# A nanobody against inosine-5'-monophosphate dehydrogenase, swap by swap

A tryptophan sits on a helix of the target, inosine-5'-monophosphate dehydrogenase, with a methionine and several acidic residues nearby. Next to the helix runs a loop rich in threonine, valine and alanine. Together they form most of the site that this nanobody faces.

Target sequence: MYGTPHTVSDVMTTTVAAVGRRAPFKELVEMMQDWQVSAVPVIEGEGRVVGVVSEADLLPKEELRDDPSDDYRRLRPPSDLAKGEAITAGDLMSSPAVTVRADATLAEAARTMARARVKRLPVVDETGMLEGVVSRADLLKVFLRGDREIQEEVRREIVTPLFPPPDSAVELRVEDGVVTVLGRVRDTSLVPVAARLVRAVEGVVDVRFDLAAGQRAAHV

Starting binder: EVQVVESGGGLVQPGGSLRLSCAASGFRSSSIILVVAWYRQAPGNQHERVAIILPGSVTDYPDSVKGRFTISRDNAKNTGYLQMNSLKSEDTAVYYCARPGPGHPFDEDNDYWGQGTQVTVSS

This is the structural model for those sequences.
Amino acid sequence: MYGTPHTVSDVMTTTVAAVGRRAPFKELVEMMQDWQVSAVPVIEGEGRVVGVVSEADLLPKEELRDDPSDDYRRLRPPSDLAKGEAITAGDLMSSPAVTVRADATLAEAARTMARARVKRLPVVDETGMLEGVVSRADLLKVFLRGDREIQEEVRREIVTPLFPPPDSAVELRVEDGVVTVLGRVRDTSLVPVAARLVRAVEGVVDVRFDLAAGQRAAHV
Amino acid sequence: EVQVVESGGGLVQPGGSLRLSCAASGFRSSSIILVVAWYRQAPGNQHERVAIILPGSVTDYPDSVKGRFTISRDNAKNTGYLQMNSLKSEDTAVYYCARPGPGHPFDEDNDYWGQGTQVTVSS
């Protein structure tokens, strides 16, 4: 099938550490350090996502106003708390969680991250059970597909079927996700269809056609 | 330091059952690790994955144990389980639990392995 978009399931991380609602503040900080993540899902039961705790949720507002000469080597909760008391993941989390489905497109995930101003989303099933996590960096892995990989997909799935040799002589160039289609085709009426299909290929930023009808290209 | 400890092995007659447990220690008590895998190794053989459970309770088993082995987990205890029913002599092996660690891609390379628990099926 031409131009089938990647989905969240193609890029998500399934090796996820999560916390329960009662996770104390100190353990949240330690877990984020251990796993080198900026946000963790909060789950209950067999994995139902009830919220997300981010690094922003852990920083006290007073820390942003404090004298820079103070020692901020460890995070401080907003009130005077003894270790393991009072403030839990349930108190700190953003709830309800903003989530995405595994079959969502990467574009849909990116829009959801932008609207919610988050860099990571829990991936959930239809009942809200955690299946993984997808990050902005995971989306970038697709957008950083090598230009050669994009070129091979466009050639195989779109250009060769729509403009087969020897009746057409088409050169493809891909640079930073911009696809340029050059050369000669027998029938230019298929160019609008080809353009739509190429724009749907993941990693493609734009498509441009420089084609002539009825002329035989000397190259290809 | 994270440690993974298997338990529940032993000697059992063919057709019998065992339940293996996989306890993890050294994780933060609040951490919930949703992925558990079980491997086995008989003498002279390579490790064989016999069960895995992923987020969303997605499970997978090789044909050799499908229908007889059931993996589960208890998120509150950060513990995985392998229920082994209808045991056969060919199930005799050391069984290992594996849990993922930070920063590793999920495939067959799990970060934390236990020392193993012996399962022996014989009359």
């Amino acid at each position: 099938m031409y131009g089938t978009p990647h989905t969240v399931s193609d890029v998500m991380t399934t090796t996820v550490a999560a916390v329960g609602r009662r996770a104390p503040f100190k353990e949240l900080v330690e877990m984020m350090q251990d796993w080198q993540v900026s946000a963790v899902p909060v789950i209950e039961g067999e994995g139902r996502v009830v919220g997300v705790v981010s690094e922003a949720d852990l920083l006290p507002k007073e820390e942003l106003r404090d004298d820079p000469s103070d020692d901020y080597r460890r995070l401080r909760p907003p009130s005077d708390l003894a270790k393991g008391e009072a403030i839990t993941a349930g108190d700190l989390m953003s709830s309800p969680a903003v989530t995405v489905r595994a079959d969502a497109t990467l574009a849909e995930a990116a829009r959801t991250m932008a609207r919610a101003r988050v860099k990571r989303l829990p991936v959930v099933d239809e009942t809200g059970m955690l299946e993984g996590v997808v990050s902005r960096a995971d989306l970038l892995k697709v957008f950083l597909r090598g230009d050669r990989e994009i070129q091979e997909e466009v050639r195989r799935e779109i250009v060769t079927p729509l403009f087969p040799p020897p009746d057409s002589a088409v050169e493809l160039r891909v640079e930073d996700g911009v696809v340029t289609v050059l050369g000669r085709v027998r029938d230019t009426s298929l160019v609008p269809v080809a353009a739509r299909l190429v724009r749907a290929v993941e990693g493609v930023v734009d498509v441009r056609f420089d084609l002539a009808a009825g002329q035989r290209a000397a190259h290809v | 330091e994270v440690q993974v400890v298997e338990s529940g092995g032993g000697l059992v007659q063919p057709g019998g059952s065992l339940r293996l447990s996989c306890a993890a220690s050294g994780f933060r008590s609040s951490s919930i690790i949703l992925v558990v895998a079980w491997y086995r190794q008989a003498p002279g053989n390579q490790h064989e994955r016999v069960a895995i459970i992923l987020p969303g309770s997605v499970t997978d088993y090789p044909d050799s144990v499908k229908g007889r082995f059931t993996i589960s987990r208890d998120n509150a205890k950060n513990t995985g389980y392998l229920q082994m029913n209808s045991l056969k002599s060919e199930d005799t092996a050391v069984y290992y639990c594996a849990r993922p660690g930070p920063g590793h891609p999920f495939d067959e390379d799990n970060d934390y392995w236990g020392q193993g628990t012996q399962v022996t099926v014989s009359s």

Nothing here comes from an experiment: all structures and effects on binding are a model's predictions. Residues are numbered sequentially along each chain, not by an antibody scheme. Each step makes one or two swaps in the parent, the best binder so far.

## CDR2 and the edge of the site

What does P55→Y do in the binder's CDR2?

It ranks about level with the parent, which stays in place. The proline rests against the target's T14 and E131. The tyrosine variant cannot be placed reliably on the target, so there are no new contacts to interpret.

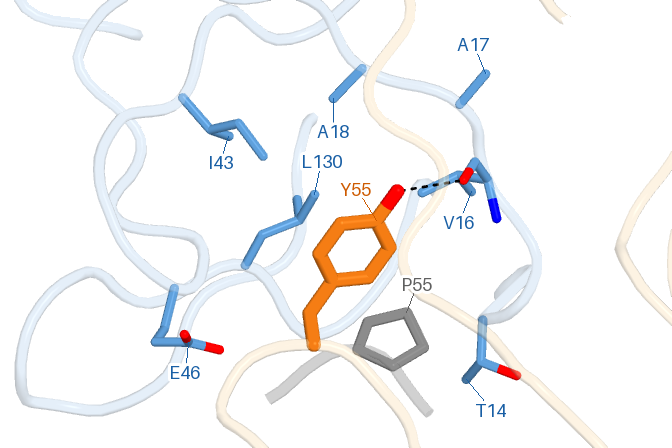
P55→Y near target T14, I43 and L130, with the old side chain gray, the new one orange and target residues blue. Throughout, dashed lines are the polar contacts of just the one model drawn; the text counts only contacts that most of the models share.

How does P55→F fare at the same position?

Predicted affinity is lower, and proline stays. Again, no trustworthy pose shows what becomes of the contacts with target T14 and E131. Bulk alone is a poor explanation, since the similarly sized tyrosine makes little difference.

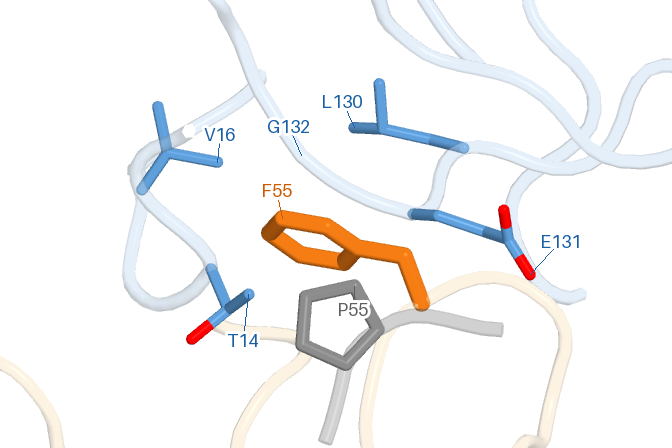
P55→F beside target T14, L130 and E131.

## CDR1 and CDR3 along the helix

What follows from F27→Y + S31→A in CDR1?

The pair scores far above the parent and is carried forward. Binder F27 has no consistent partner, whereas Y27 lies against the target's W35. Binder S31 only grazes target A18 and M31, whereas A31 settles against M31. The binder's R28 also gains contact with M31, while its L34 loses target L130.

Better coverage of the helix's nonpolar face is a plausible reason, though neither swap can be credited separately.

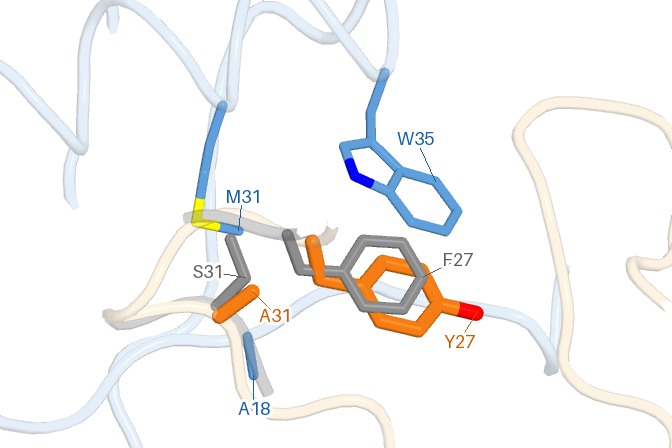
F27→Y + S31→A with target A18, M31 and W35.

Further along CDR1, what is the effect of I33→T?

It is predicted to weaken binding greatly, so isoleucine remains. The isoleucine spans A17 on the target's loop and W35 on its helix, while threonine reaches only W35. A shorter, more polar side chain probably fills this hydrophobic space poorly.

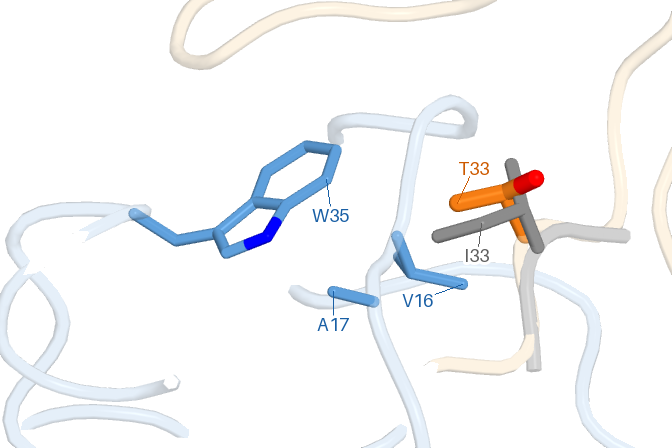
I33→T among target V16, A17 and W35.

Where does R28→K + P102→L rank?

Far below the parent, and neither swap is kept. In CDR1, R28 forms salt bridges with target E30 and D34 and leans on E30 and M31. In CDR3, P102 sits against target D34 and W35. The variant yields no dependable pose, and this step cannot divide the loss between the swaps.

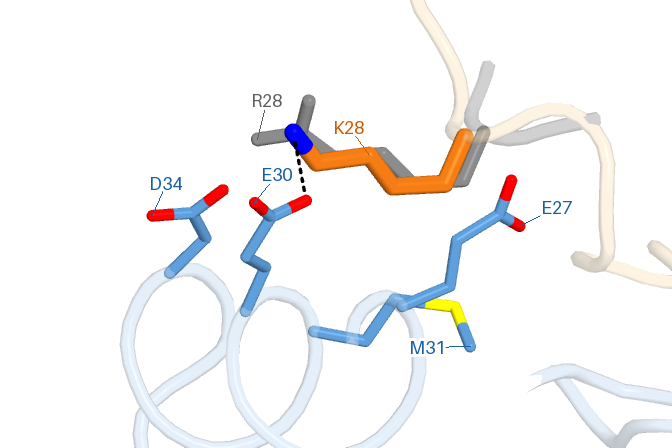
R28→K, one swap of the pair, near target E27, E30, M31 and D34.

## CDR2 beside the target's loop

What happens with L54→Q in CDR2?

Predicted affinity is higher, and this variant becomes the parent. Leucine only brushes the target's T14, and glutamine makes no consistent contact at this step. Elsewhere, binder L34 loses its packing with target I43. These contacts do not explain the gain, although a polar side chain may suit a position with so little to pack against.

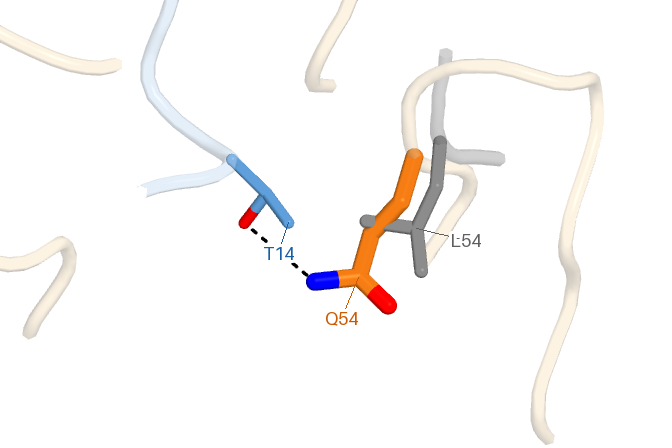
L54→Q next to target T14.

## CDR1 and the acidic residues

How does R28→T compare with the parent?

It ranks worse and is dropped. Threonine touches target E27 and M31 and hydrogen-bonds to D34, but the arginine's salt bridges to E30 and D34 are gone. A short, neutral side chain seems unable to replace a positive charge on this acidic surface.

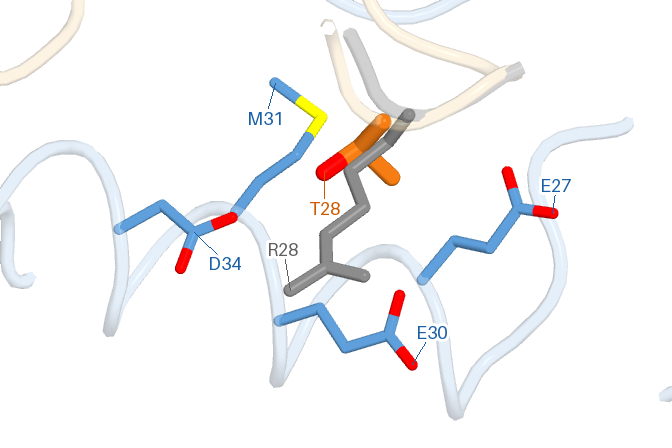
R28→T facing target E27, E30, M31 and D34.

And R28→K on its own?

This swap is predicted to weaken binding, so arginine stays. Lysine retains the packing with target E30 and M31 and the salt bridge to E30, but lacks the bridge to D34. Binder S30 also loses packing with target E27. Charge alone appears insufficient: arginine's broad guanidinium group can engage both carboxylates more readily than lysine's compact amine.

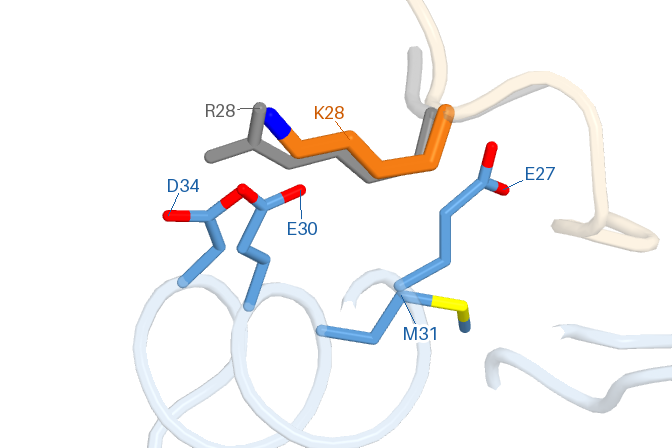
R28→K facing target E27, E30, M31 and D34.

What does removing a side chain with S30→G do?

The ranking hardly moves, and the parent is retained. Serine lies against target A23 and E27 and hydrogen-bonds to E27 through both backbone and side chain. Glycine instead makes a backbone hydrogen bond with target G20.

Its binder neighbours adjust too: S29 trades a hydrogen bond to target E27 for packing, L34 gains target I43, and Y27 and I32 lose packing with target W35 and A18, respectively. The gains and losses may roughly cancel.

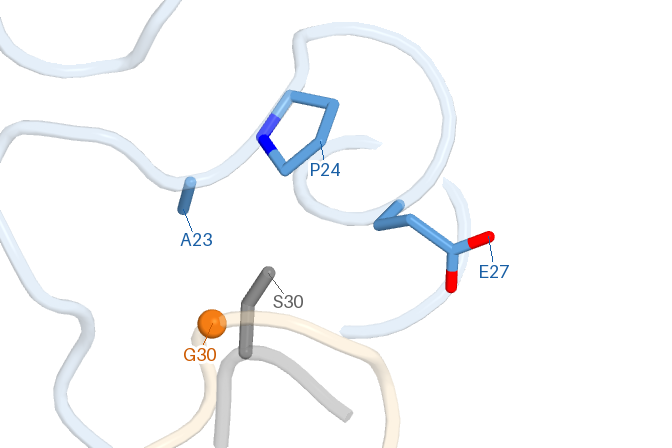
S30→G near target A23, P24 and E27.

## CDR1 and the nonpolar surface

What comes of A31→F?

The variant scores below the parent, which keeps its alanine. Phenylalanine holds on to target M31 and adds W35, but binder R28 loses M31, S29 loses its hydrogen bond to target E27, and S30 stops packing against E27. The ring probably makes room for itself at its neighbours' expense.

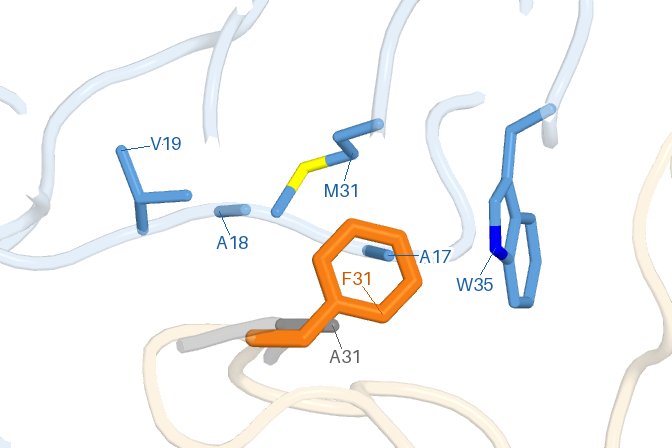
A31→F among target A18, M31 and W35.

How does the binder respond to I33→Y?

Predicted affinity is much lower, and the swap is discarded. In this parent the isoleucine rests on target W35, while the tyrosine variant has no reliable placement. Taken with the threonine result, this suggests a space suited to a medium-sized aliphatic side chain.

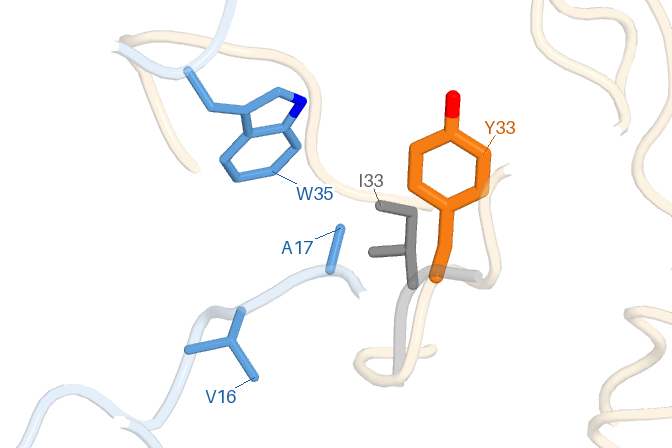
I33→Y among target V16, A17 and W35.

One residue along, what about L34→V?

It ranks far worse, so leucine stays. In this parent, leucine only skims target V16, I43 and L130, and valine still skims V16 and I43. So small a change in contacts does not account for so large a loss. Valine's shorter reach or its branching near the backbone might alter how CDR1 sits.

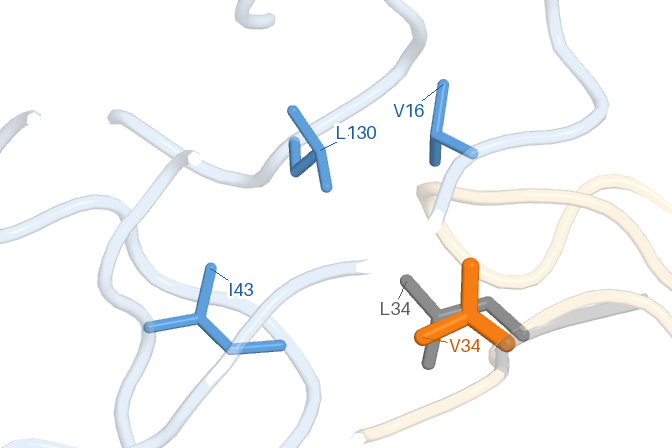
L34→V beside target V16, I43 and L130.

## CDR3 near the tryptophan

What is the result of G101→R in CDR3?

It is predicted to strengthen binding and joins the parent. Glycine makes only glancing contact with target W35, and arginine finds no lasting partner, although binder L34 now packs against target I43. The benefit may be indirect, through loop shape or general attraction to an acidic site, since no new salt bridge appears.

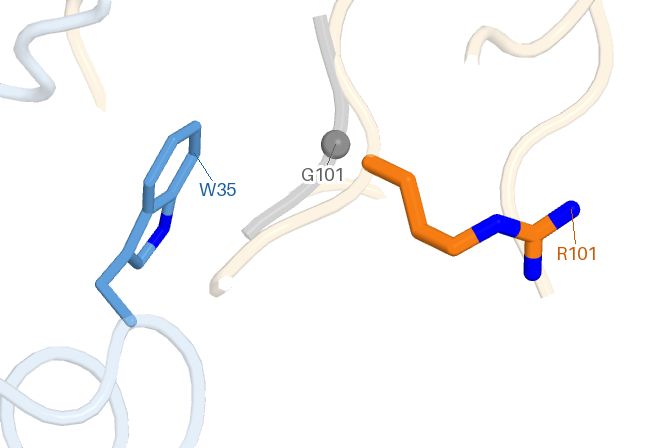
G101→R near target W35.

## The middle and end of CDR1

Where does S30→D leave the design?

Far below the parent, so serine remains. Aspartate still touches target A23, but it loses the hydrogen bonds to E27 and puts a negative charge close to that glutamate. Because glycine is tolerated here, repulsion is a likelier cause than the loss of serine's hydroxyl alone.

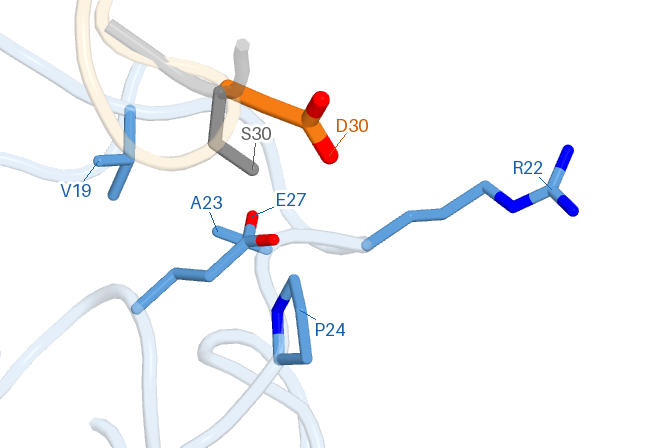
S30→D near target A23, P24 and E27.

What does V35→P change?

Predicted affinity is lower, and valine is kept. Both side chains meet the target's T15, but with proline the binder's pose shifts. Binder R28 gains a hydrogen bond to target Q33 while losing its E30 salt bridge and M31 contact. Binder A31 takes over target A23 from S30 and forms a backbone hydrogen bond to target E27. Proline's constrained backbone may pull the loop into a less favorable position.

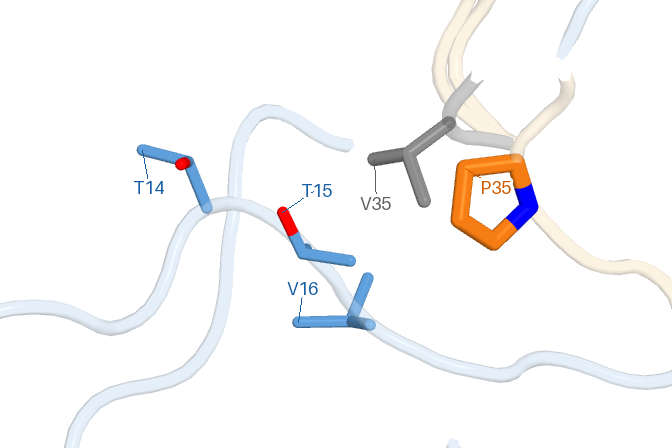
V35→P against target T14, T15 and V16.

## Around the end of the helix

How do two aromatic swaps, R28→Y + P102→F, fare together?

They rank worse than the parent, and neither is carried forward. Binder Y28 lies against target E27, E30, M31 and W35 and hydrogen-bonds to D34, but makes no salt bridges. Binder F102 keeps the proline's contact with target W35 and exchanges D34 for T15, V16 and A17.

Meanwhile, binder Y27, S30 and A31 lose packing with target W35, E27 and M31, respectively. Lost charge pairing and displaced neighbours could both matter, and each swap's share is unknown.

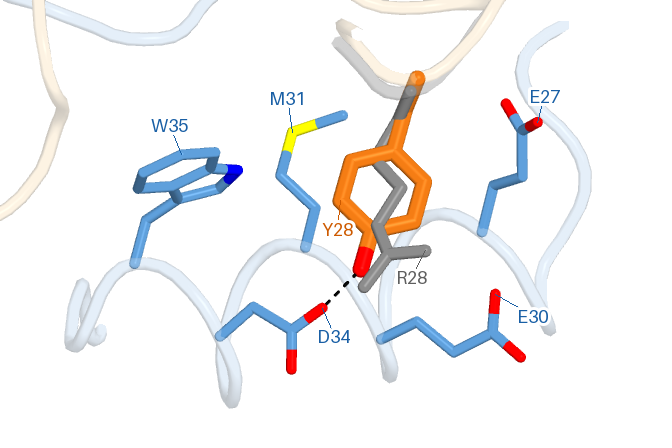
R28→Y, one swap of the pair, with target E27, E30, M31, D34 and W35.

What effect does G103→Y have in CDR3?

It is predicted to weaken binding, so glycine stays. Tyrosine, like glycine, only grazes target D34, W35 and Q36, and binder F106 loses its contact with target T15. The ring adds no firm packing and may disturb a loop shape that glycine allows.

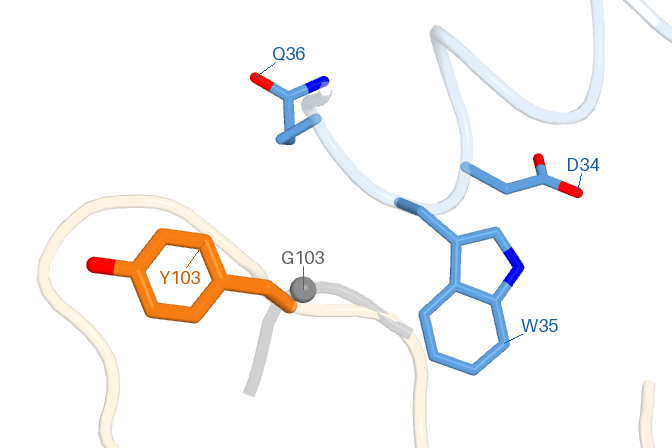
G103→Y near target D34, W35 and Q36.

## The whole interface

The best design carries F27→Y + S31→A + L54→Q + G101→R and scores far above the start.

Its sequence: EVQVVESGGGLVQPGGSLRLSCAASGYRSSAIILVVAWYRQAPGNQHERVAIIQPGSVTDYPDSVKGRFTISRDNAKNTGYLQMNSLKSEDTAVYYCARPRPGHPFDEDNDYWGQGTQVTVSS

Its interface is modelled with confidence. In this complex, binder Q54 touches and hydrogen-bonds to target T14, a contact that is not steady when the swap first enters.

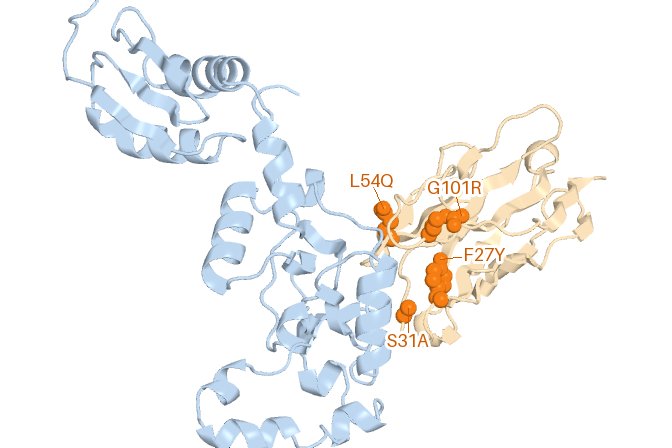
The final complex, with the target pale blue, the binder pale orange and the side chains that differ from the start as orange spheres.

## What the target wants from a binder

The predictions favor an interface carried mainly by CDR1. Binder position 28 does best with arginine, which pairs with target E30 and D34. Tyrosine at 27 and alanine at 31, favored as a pair, cover target W35 and M31. Serines at 29 and 30 hydrogen-bond to target E27, although glycine is tolerated at 30.

Along the target's loop, the preference is for aliphatic side chains: isoleucine at binder position 33, leucine at 34 and valine at 35. Binder I32, never varied, adds a backbone hydrogen bond to target A18. At the margins, glutamine at 54 and arginine at 101 raise predicted affinity for less certain reasons, while the binder's prolines at 55, 100 and 102 supply packing.

The predictions argue most strongly against a negative charge at binder position 30, a small polar or large aromatic residue at 33, valine at 34, and lysine at 28 combined with leucine at 102. They also disfavor replacing the arginine at 28, putting proline at 35 or phenylalanine at 55, and adding bulky rings at 31 or 103.